# Minibinder variants against 5-hydroxyisourate hydrolase

The target is a bacterial 5-hydroxyisourate hydrolase.

Target sequence: MSKSPLTTHILDLGSGRPAADVCIVLERQSESGWEQIASAKTNQDGRVTDGFAGTFSAGVYRLTFDTEGYFRAQGKECFYPSVSISFRIDDPAAHYHVPLLLNQWGYSTYRGS

Starting binder: SRAQRQVRRAFKLVYDDLRGYGGGDNVDAPPDATEEQRMFAFLYVLMRRFIKQKRGDGQISKREFKEALALLDELMREYQ

The two are predicted to dock like this:
């Protein structure tokens, strides 16, 4: 019915394929620290669509992607041991898409809806 | 070529994500630009960044870089 308020998609631009089986940790900022509130792995389409289900409050969140683990499973090295992206949710009723466009030596992200 | 195939595959992957989730707000565009125009402008930005990085990392030659940019222009026309 309704989608998770937070989704991500990992696009391995070097291979031209979605990045499956990437471990991701979702954290929420609390009193100068970070509290893990979920973890997931990307599916075969490189997505987490329901793994971050639940009710989100307004606040600052962080996704951390195990990029080194992903590339090492393919016999490759990655310049980034992990990638962490913090972002703000102001309207918890909205949908947020925070993808990772990834290769071994660079990445980009953007906010989708 | 291998570089061109990689660019084409990456293009489709990014296009599909932007199409499904938007992304047009990631570029400065004229006030009268449509959502679709903003999406394609951002897609172009992301793809040029990827191609430039491949060149800067030594993964493609200067000739392959020019070919990749030409392919990007062709893909932009084809998809619009």
């Amino acid at each position: 019915m309704s989608k998770s308020p937070l989704t991500t998609h990992i696009l391995d631009l070097g291979s031209g394929r979605p990045a499956a089986d990437v471990c991701i940790v979702l954290e929420r900022q609390s009193e100068s620290g970070w509290e893990q509130i979920a973890s997931a792995k990307t599916n075969q389409d490189g997505r987490v669509t329901d793994g971050f289900a639940g009710t989100f409050s307004a606040g600052v969140y962080r996704l951390t992607f195990d990029t080194e683990g992903y590339f090492r499973a393919q016999g490759k090295e990655c310049f980034y041991p992990s990638v962490s992206i913090s972002f703000r949710i102001d309207d918890p009723a909205a949908h947020y898409h925070v993808p990772l466009l990834l290769n071994q030596w660079g990445y980009s992200t953007y906010r989708g809806s | 070529s291998r570089a061109q195939r990689q660019v084409r595959r990456a293009f489709k992957l990014v296009y599909d994500d932007l199409r499904g989730y938007g992304g047009g707000d990631n570029v400065d565009a004229p006030p009268d630009a449509t959502e679709e125009q903003r999406m394609f402008a951002f897609l172009y930005v992301l793809m040029r960044r990827f191609i430039k990085q491949k060149r800067g990392d030594g993964q493609i030659s200067k000739r392959e870089f020019k070919e990749a940019l030409a392919l990007l222009d062709e893909l932009m026309r084809e998809y619009q």

All structures and binding outcomes here are computed predictions, not assay results.

## Round 1: Q53F

Binder Q53, on helix 2, hydrogen-bonds to target N103 and the W105 backbone. With Q53F, predicted association with the target deteriorates sharply, and the starting design remains the incumbent. The variant cannot be placed reliably on the target, possibly because phenylalanine cannot supply the amide's hydrogen bonds.

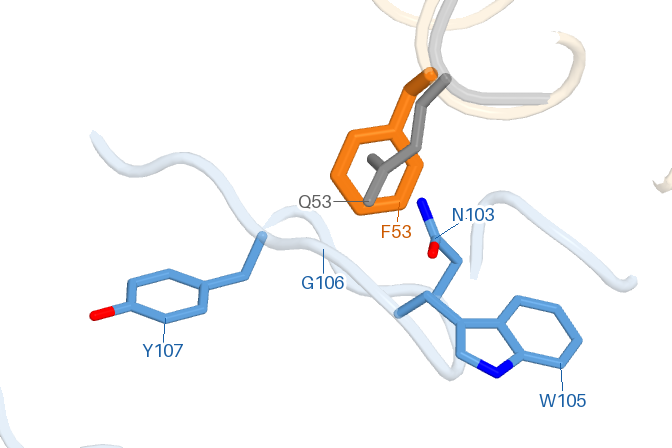
Q53F overlaid on the earlier pose, with the old side chain gray, the new one orange and target N103, W105, G106 and Y107 blue. Only one of the repeated predictions is pictured each time, with dashes for its possible hydrogen bonds; the description keeps to bonds found in a majority of the models.

## Round 2: G20E

Here G20E is examined, at a helix 1 position with no stable target contact. Predicted binding is greatly enhanced, and the variant becomes the incumbent. E20 forms a salt bridge with target R47, and binder N26 gains a hydrogen bond to the target R111 backbone. Charge pairing probably helps, as may replacing a flexible glycine within a helix.

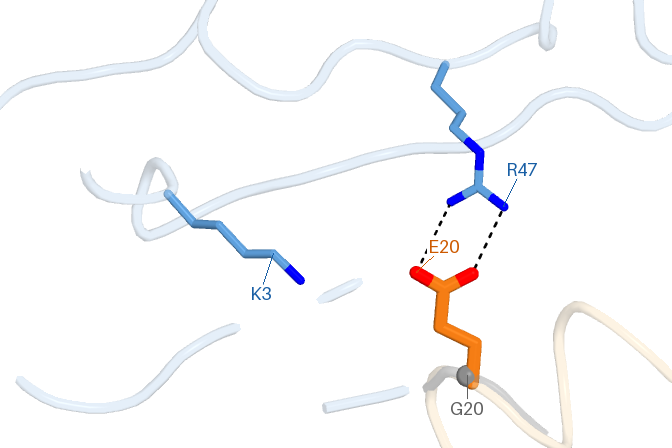
G20E with target K3 and R47.

## Round 3: F50H

Binder F50, on helix 2, rests against target L13 and N103. Engineered into the incumbent, F50H roughly preserves modelled binding and is not kept. Histidine still meets target L13 and hydrogen-bonds to its backbone, perhaps offsetting the lost N103 contact.

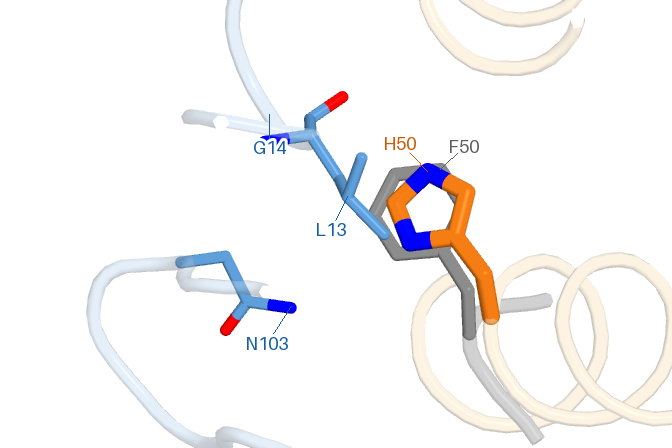
F50H with target L13, G14 and N103.

## Round 4: R9I

Binder R9, on helix 1, lies against target G16. R9I leaves a much weaker predicted binder and is dropped. Isoleucine still touches G16, but binder Q53 loses its hydrogen bond to target N103. The local contacts do not explain so large a penalty.

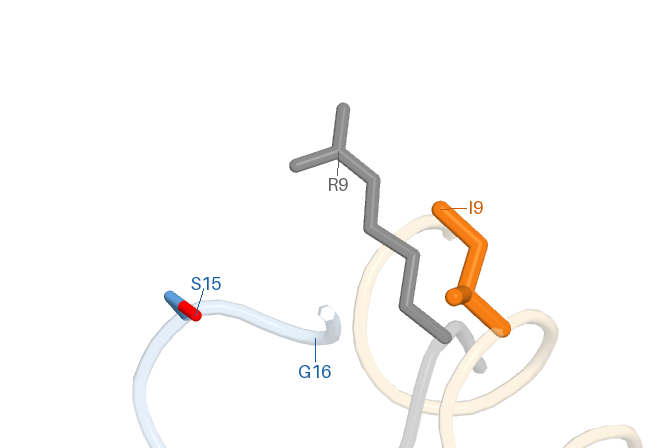
R9I with target S15 and G16.

## Round 5: Y21E

Binder Y21, on helix 1, hydrogen-bonds to target R47, contacts H95, H97 and S113, and shares a backbone hydrogen bond with S113. With Y21E, computed association deteriorates, so the incumbent stands. Glutamate forms salt bridges with target K3 and R47 and keeps the H97 contact and backbone bond, but loses the H95 and S113 packing. In this background, charge pairing seems to repay only part of the ring's contribution.

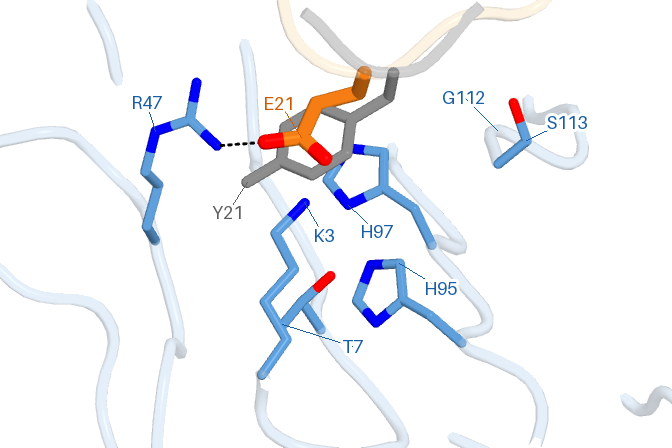
Y21E with target residues including K3, R47, H95, H97 and S113.

## Round 6: Y21M

Y21M replaces the same tyrosine, which engages target R47, H95, H97 and S113. Predicted binding is greatly diminished, and Y21 stays. Methionine keeps only the H97 contact and the S113 backbone bond. It may fare worse than glutamate because it gives up R47 as well as the ring's packing.

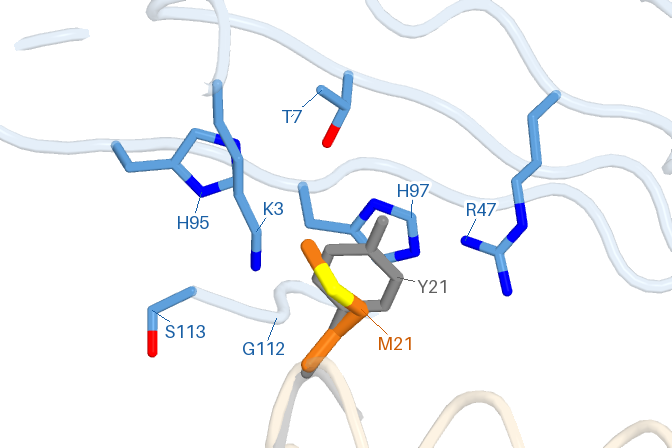
Y21M with target residues including R47, H95, H97 and S113.

## Round 7: D17F

Binder D17, on helix 1, hydrogen-bonds to target H9, H97 and Y110. Introduced into the incumbent, D17F severely loosens modelled binding and is discarded. The ring touches target H9, L11, P99 and Y110 without those bonds, while contacts shift elsewhere, with binder R9 losing target G16. Nonpolar bulk seems a poor substitute within this polar cluster.

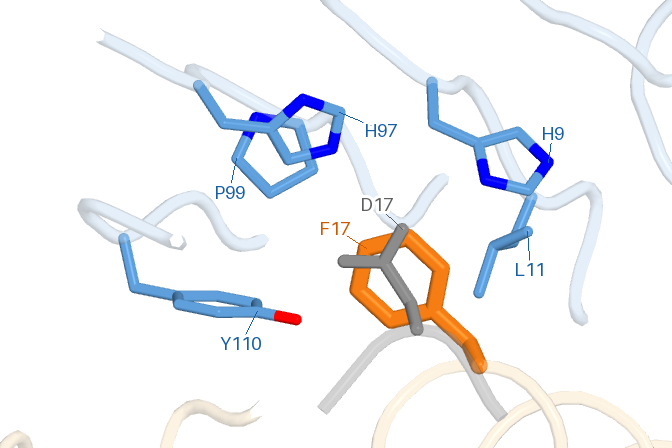
D17F with target H9, L11, H97, P99 and Y110.

## Round 8: K54L

Binder K54, on helix 2, has no persistent target contact. K54L yields a stronger predicted binder and joins G20E in the incumbent. Leucine makes no lasting contact in this model either, though binder Q6 gains a hydrogen bond to the target G14 backbone. The benefit may be indirect, through helix stability or positioning.

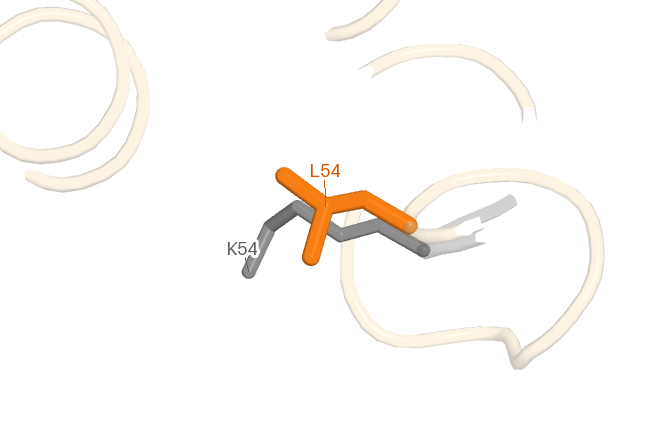
K54L, with no target residue near enough to draw.

## Round 9: V14L

Binder V14, on helix 1, sits against target L13 and L101. With V14L, predicted association deteriorates steeply, so valine stays. Leucine touches the same residues, while binder D17 gains contact with target L11 and binder L46 loses target Y110. The larger side chain may disturb an already snug fit.

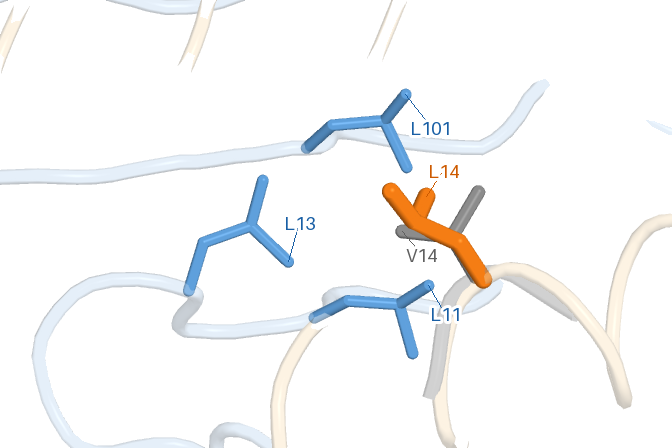
V14L with target L11, L13 and L101.

## Round 10: L13Y

Here L13Y is examined, replacing a binder helix 1 leucine that covers target L11, G16 and R17. Computed binding is much diminished, and the incumbent stands. Tyrosine keeps those contacts, reaches target P18 and hydrogen-bonds to the G16 backbone. These gains do not explain the decline, although the ring may be too bulky.

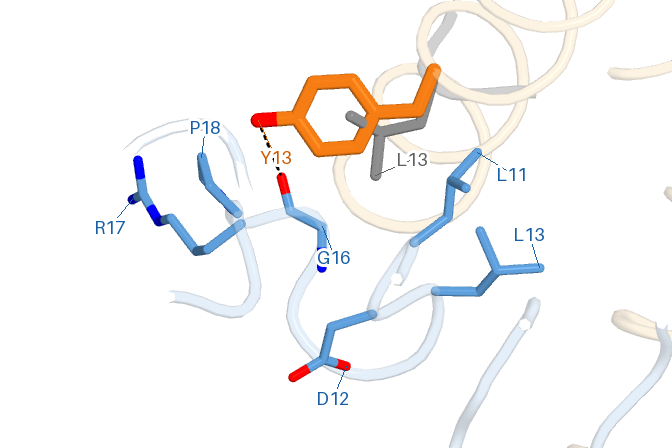
Binder L13Y with target residues including L11, G16, R17 and P18.

## Round 11: Y21D

Binder Y21 currently touches target H95 and H97 and hydrogen-bonds to R47 and the S113 backbone. Built into the incumbent, Y21D loosens predicted binding and is not kept. Aspartate forms a salt bridge with R47 and retains H97 and the backbone bond, but loses H95. Again, an acid seems to compensate partly for the ring.

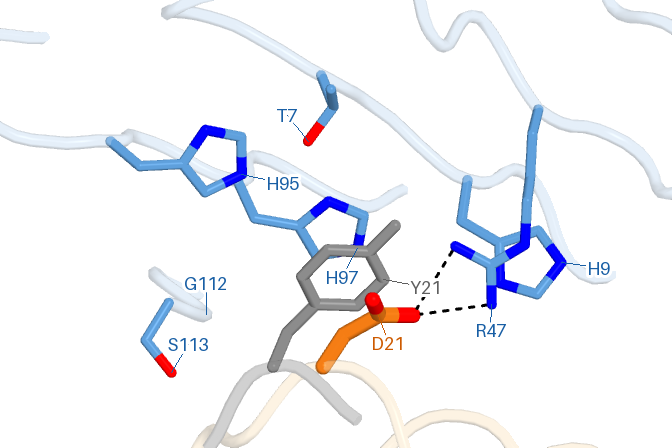
Y21D with target residues including R47, H95, H97 and S113.

## Round 12: D57A

Binder D57, on helix 2, lies against target W105. D57A makes the design a stronger predicted binder and is carried forward with G20E and K54L. Alanine keeps the W105 contact, and binder F50 now also reaches target G14. A small, helix-favoring nonpolar residue probably suits the indole better than a carboxylate does.

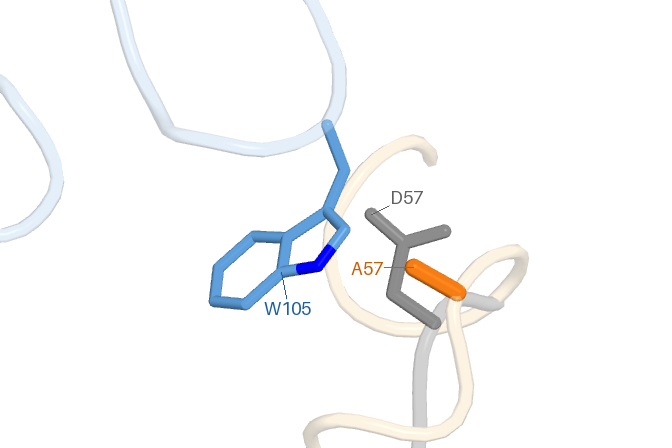
D57A with target W105.

## Round 13: G23Y

Binder G23, in a loop, only grazes target R111. With G23Y, modelled association deteriorates, so glycine stays. Tyrosine likewise only brushes R111, though binder D17 gains contact with target H9. The loop may need glycine's conformational freedom.

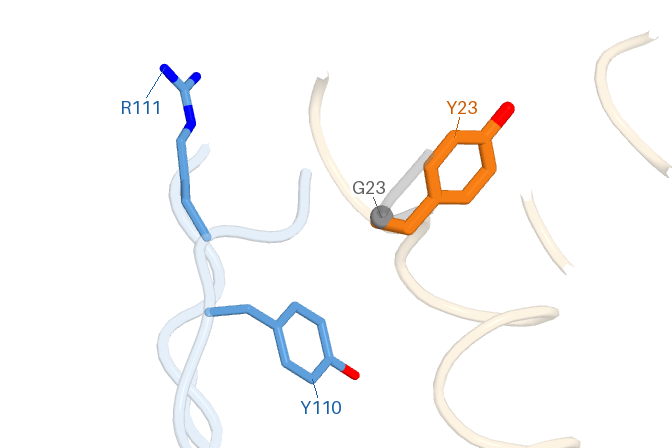
G23Y with target Y110 and R111.

## Round 14: Y21E

Here Y21E is re-examined with K54L and D57A present, the tyrosine still engaging target R47, H95, H97 and S113. Predicted binding is essentially unaffected, and the incumbent is retained. Glutamate pairs with R47, touches H97 and hydrogen-bonds through its backbone to S113. Binder D17 trades its hydrogen bond to target H97 for a salt bridge with R47. The contrast with round 5 suggests that the cost of losing the ring depends on the background.

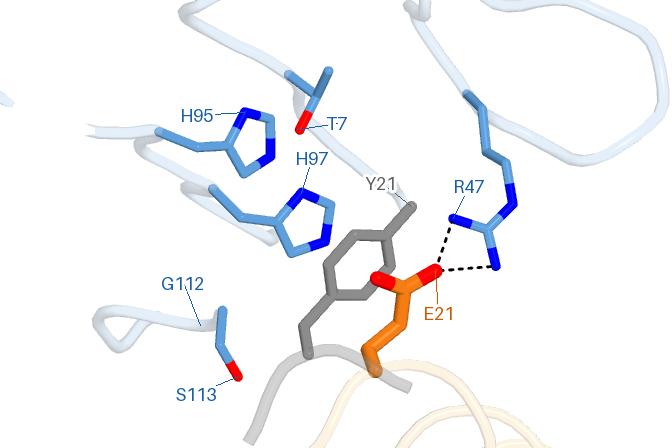
Y21E with target T7, R47, H95, H97, G112 and S113.

## Round 15: D17I

In the incumbent, D17 still hydrogen-bonds to target H9, H97 and Y110. The D17I mutation loosens computed binding and is set aside. Isoleucine contacts target H9, L11 and P99, and binder Y21 loses target H95. As with phenylalanine, the missing hydrogen bonds are the likely cost.

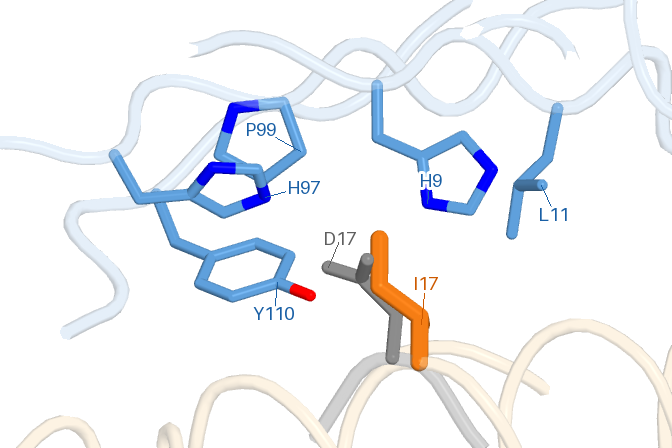
D17I with target H9, L11, H97, P99 and Y110.

## Round 16: L13F

Binder L13 lies across target L11, G16 and R17. L13F leaves a far weaker predicted binder and is rejected. Phenylalanine adds contacts with target H9 and P18, yet fares as poorly as tyrosine, suggesting that aromatic shape or bulk is the problem rather than the hydroxyl.

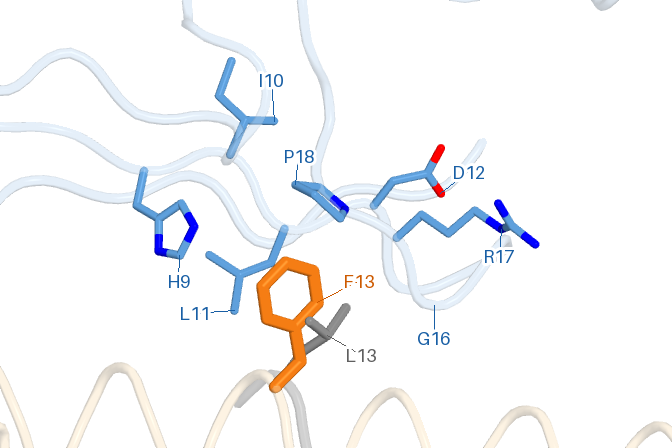
Binder L13F with target residues including H9, L11, G16, R17 and P18.

## Final design

The best design carries G20E, K54L and D57A. It is predicted to bind far better than the start, with a confidently modelled interface.

Final sequence: SRAQRQVRRAFKLVYDDLREYGGGDNVDAPPDATEEQRMFAFLYVLMRRFIKQLRGAGQISKREFKEALALLDELMREYQ

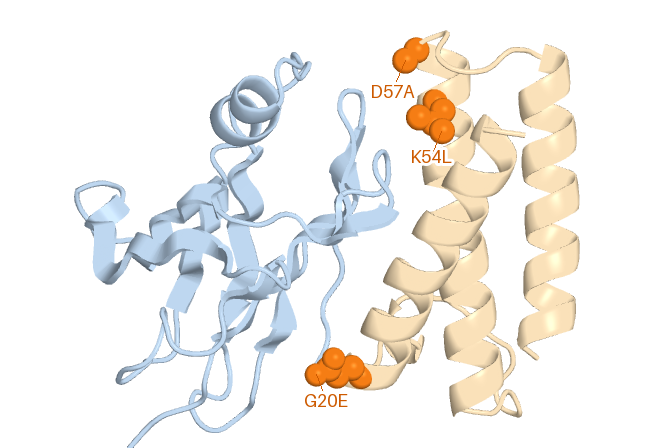
The final complex, with the target pale blue, the binder pale orange and the side chains changed by G20E, K54L and D57A as orange spheres.

## What this target wants

On helix 1, the predictions favor polar partners for the target's histidines and R47. Binder D17 hydrogen-bonds to target H9, H97 and Y110, and binder E20 pairs with target R47. Tyrosine suits binder position 21, where it combines packing with hydrogen bonding. An acid there at best matches it, and methionine falls far short. Binder L13 and V14 supply closely sized aliphatic contacts around target L11, L13 and L101.

On helix 2, the predictions favor keeping binder Q53 as a hydrogen-bond partner for target N103. They also favor nonpolar L54 and A57, both of which touch target W105 in the final model. Binder position 50 accepts phenylalanine or histidine. Binder F42, L46 and R49 also contact the target but are untested.

The predictions disfavor hydrophobic replacements for binder D17, aromatics at 13, leucine at 14, isoleucine at 9, tyrosine at 23 and phenylalanine at 53. Added contacts alone are a poor guide, since several larger side chains touch more of the target yet are predicted to bind less well.